# Replacements in a nanobody against an ArsR-type protein

The target is an HTH arsR-type domain-containing protein from Anaerolineaceae.

Target sequence: MPENDLKPVFDVNDLQTMKVLVSRLRLKVLRVLIDQPSTIREVARELNIPPNRLYYHFSLLEQCGAIRVVETRLIAGILENRYRAVARKYQVKPDLLEEELGENTPVAKQSSLPSVEQEKSL

Starting nanobody, numbered sequentially along its chain: QVQLVESGGGLVQAGGSLRLSCAASGFTLSNYSVRWYRQAPGKEREWVAAISAIGGHTYYADSVKGRFTISRDNAKNTVYLQMNSLKPEDTAVYYCNVKVPRPGRPPDTYWGQGTQVTVSA

All structures here, and all judgments of how a change affects binding, are computed rather than measured.

## Y59P

Predicted affinity falls sharply with Y59P, in the binder's CDR2. Tyr59 hydrogen-bonds to the backbone of target Gly65 and rests against that residue, Arg68 and Val86. Proline has neither the aromatic ring nor the hydroxyl, which may explain why the variant cannot be placed reliably on the target.

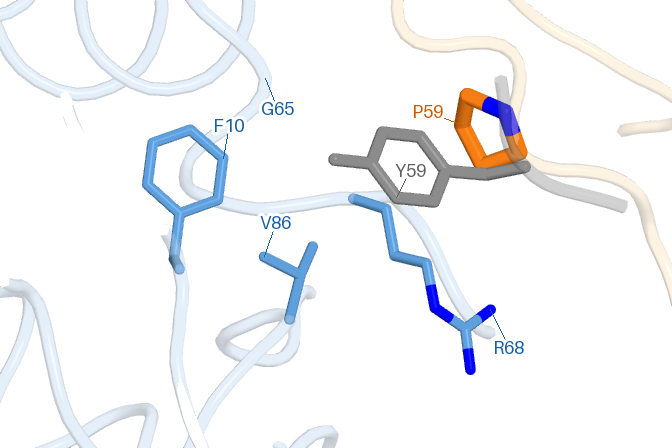
Y59P, with the old side chain gray, the new one orange, and target Phe10, Gly65, Arg68 and Val86 blue. In every panel, a dashed line is a polar contact in that particular model; only those that persist from model to model count as bonds in the text.

## R102Y

The CDR3 replacement R102Y ranks far higher, and this variant becomes the parent sequence. Arginine and tyrosine both only graze target Tyr56, so the contacts do not explain why exchanging a positive charge for an aromatic ring helps so much.

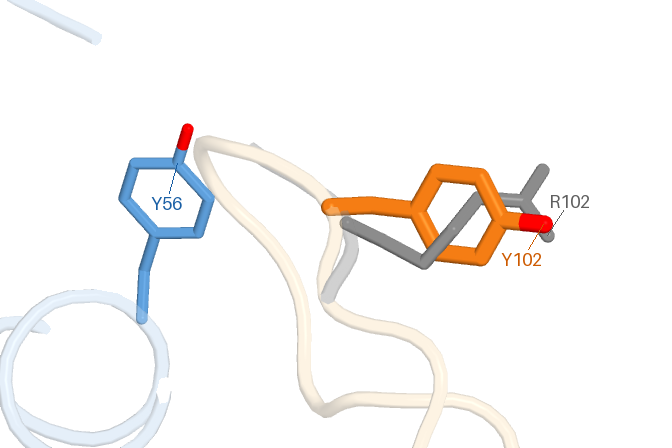
R102Y beside target Tyr56.

## P107A

P107A, also in CDR3, is predicted to be highly damaging. Binder Pro107 only brushes target Tyr55 and Ser59, yet with alanine the binding arrangement becomes uncertain. Proline restricts backbone rotation, so its value may lie in shaping the loop.

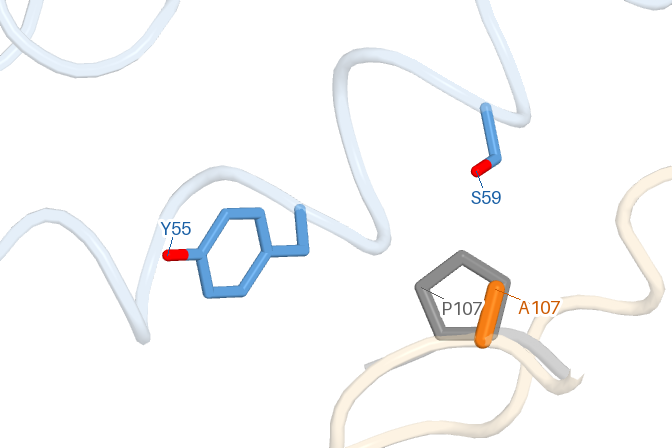
P107A with target Tyr55 and Ser59.

## R35L

In CDR1, R35L is computed to be strongly unfavorable. Binder Arg35 forms a salt bridge with Glu62 on a target helix. The shorter, uncharged leucine cannot pair with a carboxylate, a likely reason that no dependable complex emerges.

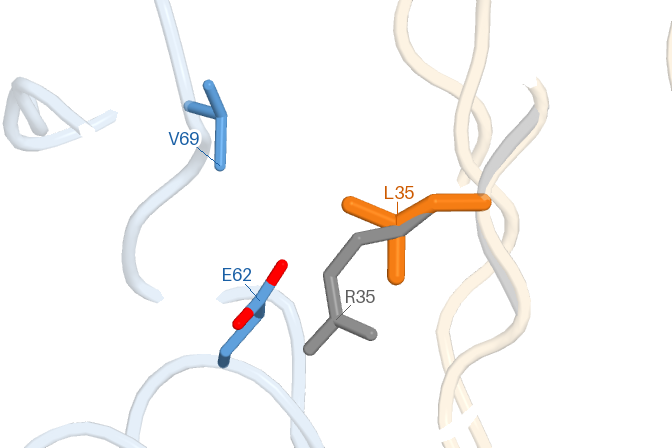
R35L, overlaid on the parent's pose, with target Glu62 and Val69.

## P103M

The modelled interface deteriorates greatly with P103M in CDR3. Methionine lies against target Tyr56 just as proline does, so that contact does not account for the drop. One possibility is that the loop needs proline's rigidity.

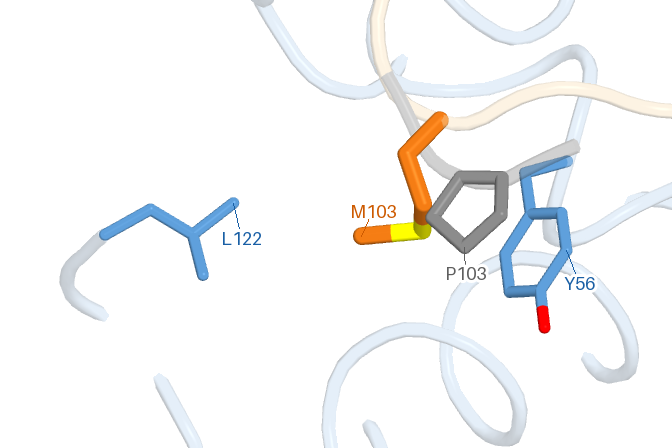
P103M with target Tyr56 and Leu122.

## P103I

P103I, at the same position, ranks far lower than the parent sequence. Where proline meets target Tyr56, isoleucine leaves the nanobody's placement in doubt. Both replacements tried here are hydrophobic, suggesting that nonpolar surface alone cannot substitute for proline's geometry.

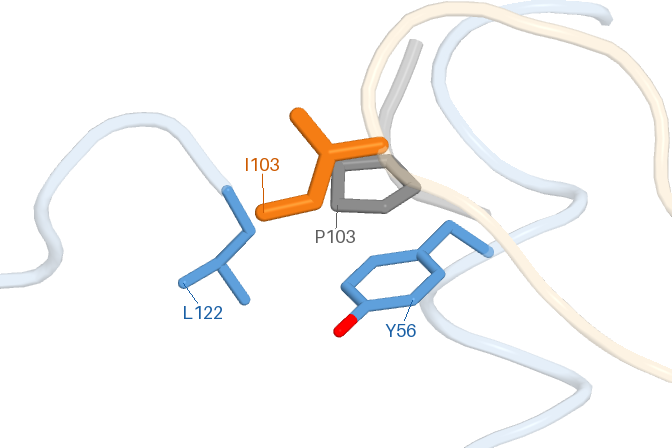
P103I, overlaid on the parent's pose, with target Tyr56 and Leu122.

## Y59A

Back in CDR2, Y59A makes predicted affinity fall steeply. The complex cannot be modelled with confidence, and a methyl group is unlikely to reproduce tyrosine's contacts with target Gly65, Arg68 and Val86. Because alanine is easier on a backbone than proline, the two results together point toward loss of the tyrosine side chain as the cause.

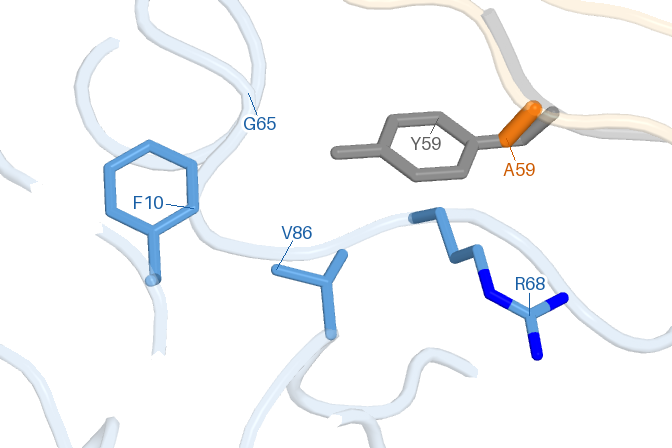
Y59A with target Phe10, Gly65, Arg68 and Val86.

## P107Y

The CDR3 variant P107Y is computed to be very unfavorable. Proline's light contact with target Tyr55 and Ser59 gives way to an unreliable model. Small alanine and large tyrosine both fare badly here, which implicates backbone shape more than side-chain size.

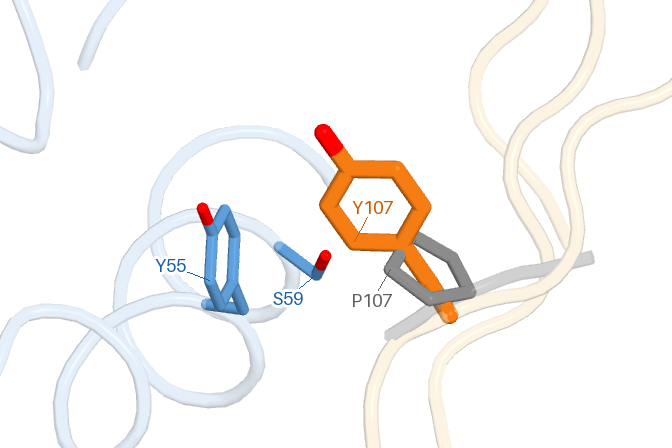
P107Y with target Tyr55 and Ser59.

## P101M

P101M, earlier in CDR3, is predicted to be severely damaging. Binder Pro101 nestles against the target's helical Tyr56, Ser59 and Gln63, whereas the methionine variant has no convincing placement. A long, flexible side chain may be a poor substitute for a compact ring.

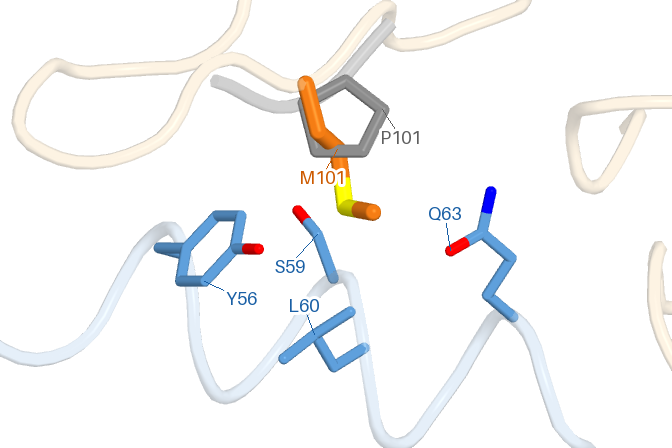
P101M with target Tyr56, Ser59, Leu60 and Gln63.

## P106M

Predicted affinity rises with P106M, which joins R102Y in the parent sequence. Proline at this CDR3 position only skims target Tyr55, while methionine settles against it, probably because its longer reach brings more nonpolar surface to the aromatic ring. Prolines within one loop can therefore respond quite differently to the same replacement.

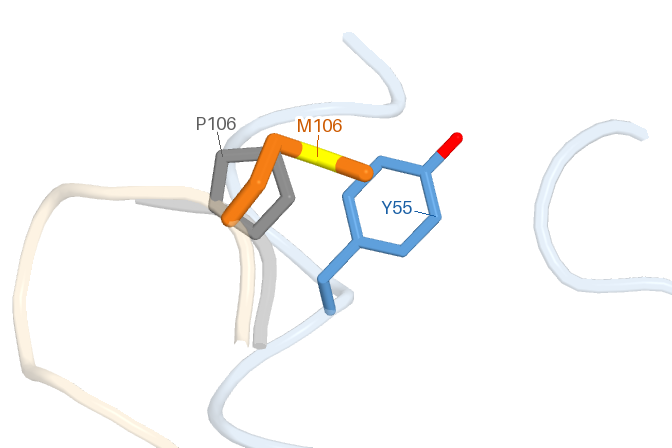
P106M beside target Tyr55.

## Y32T

Y32T in CDR1 ranks lower than the updated parent sequence. Both side chains make only marginal contact with target Gln63. Elsewhere, binder Lys65 no longer sits near the similarly charged target Arg68, which should if anything help, so the contacts leave the decline unexplained.

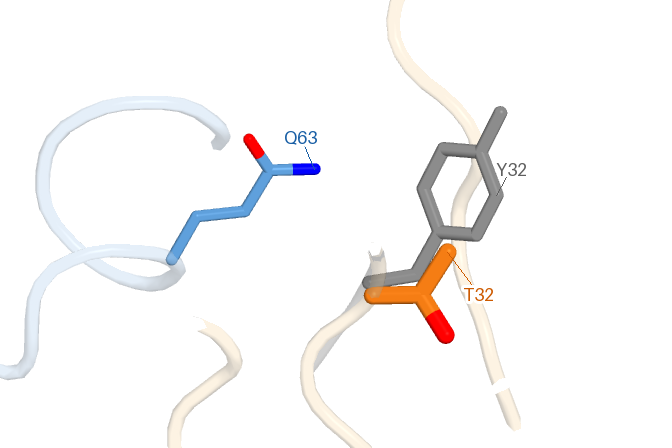
Y32T beside target Gln63.

## I54R

With I54R in CDR2, the modelled interface deteriorates markedly. Binder Ile54 fits against target Gln16 and Cys64, and its backbone hydrogen-bonds to that of target Gln63. Arginine keeps only the Gln16 contact. Its length and charge may shift the loop, which would explain how a side-chain change can cost a backbone bond.

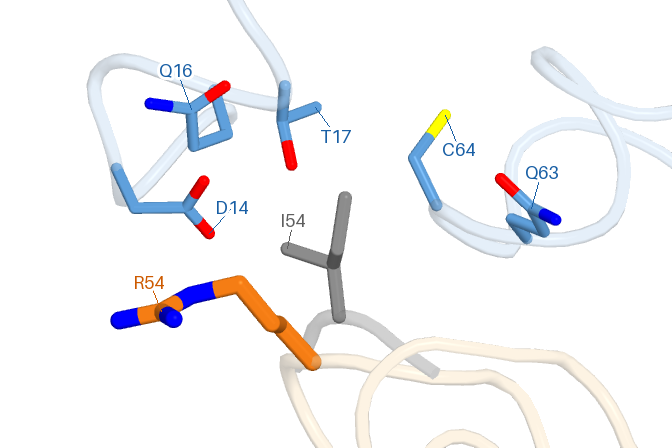
I54R with target Asp14, Gln16, Thr17, Gln63 and Cys64.

## P101R

Predicted affinity falls a long way with P101R in CDR3. Proline's fit against target Tyr56, Ser59 and Gln63 is replaced by no trustworthy arrangement. Since neutral methionine also does poorly, added length or lost rigidity is a likelier cause than charge alone.

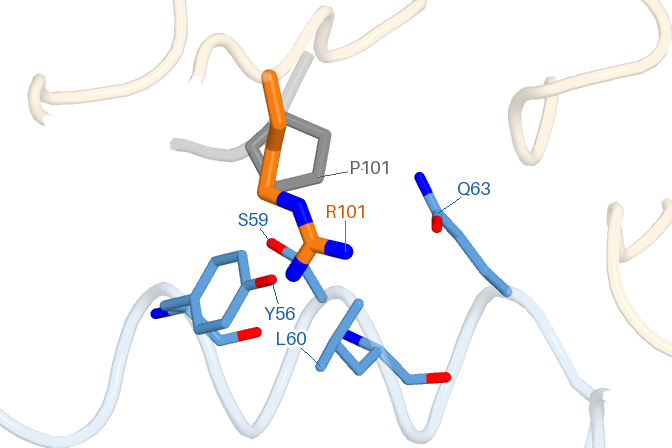
P101R, overlaid on the parent's pose, with target Tyr56, Ser59, Leu60 and Gln63.

## H57I

The CDR2 replacement H57I is computed to be unfavorable. Histidine contacts target Phe10 and Gly65, but isoleucine retains only Phe10. A flat ring may lie along the glycine backbone more easily than a branched side chain can.

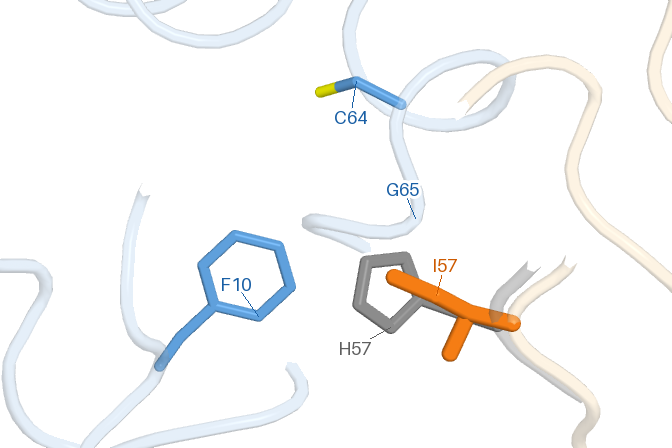
H57I with target Phe10, Cys64 and Gly65.

## K99I

K99I in CDR3 is predicted to be advantageous and is carried forward. Lysine makes glancing contact with target Gln63; isoleucine keeps this and also brushes target Ser59. Removing a charge near the interface may reduce the cost of shedding water, though such faint contacts cannot settle the reason.

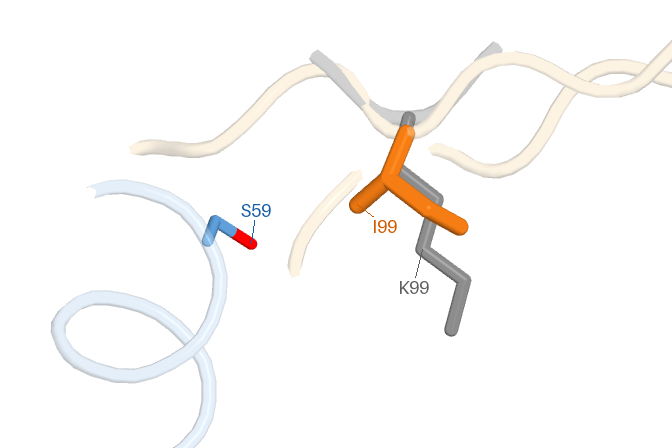
K99I beside target Ser59.

## R102Y, P106M and K99I together

The best design carries these three CDR3 replacements. It ranks far higher than the starting nanobody, and its interface is predicted with confidence.

Final sequence: QVQLVESGGGLVQAGGSLRLSCAASGFTLSNYSVRWYRQAPGKEREWVAAISAIGGHTYYADSVKGRFTISRDNAKNTVYLQMNSLKPEDTAVYYCNVIVPYPGRMPDTYWGQGTQVTVSA

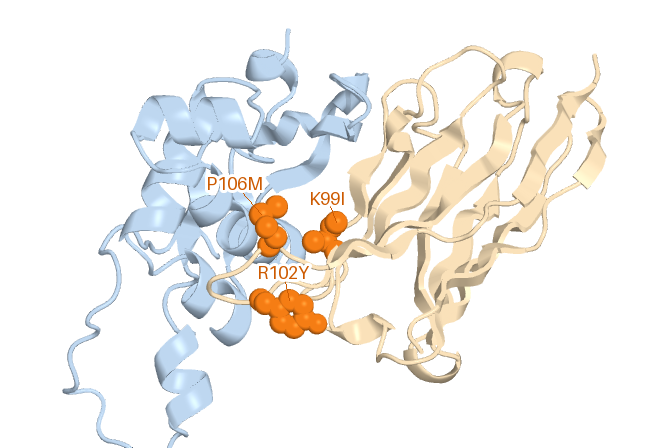
The final complex, with the target pale blue, the binder pale orange, and side chains that differ from the start as orange spheres.

## What the predictions favor against this target

The predictions favor a binder that grips the target from Glu62 to Gly65. Binder Arg35 supplies a positive partner for Glu62. In CDR2, branched, nonpolar Ile54 sits against target Cys64 while bonding through its backbone to Gln63. The rings of binder His57 and Tyr59 cover target Gly65, with tyrosine adding a hydrogen bond. Framework contacts extend the interface across the target's strands, but no variant tests them.

In CDR3, which faces target Tyr55 and Tyr56, the models prefer proline at binder positions 101, 103 and 107. Gains come between and beside these: aromatic tyrosine at 102, nonpolar isoleucine at 99, and flexible methionine at 106, which reaches both target Asn52 and Tyr55 in the final model.

The predictions argue against removing the salt bridge, giving up either of those CDR2 rings, placing a long, charged side chain at binder position 54, or trading the three favored prolines for residues that merely offer more surface.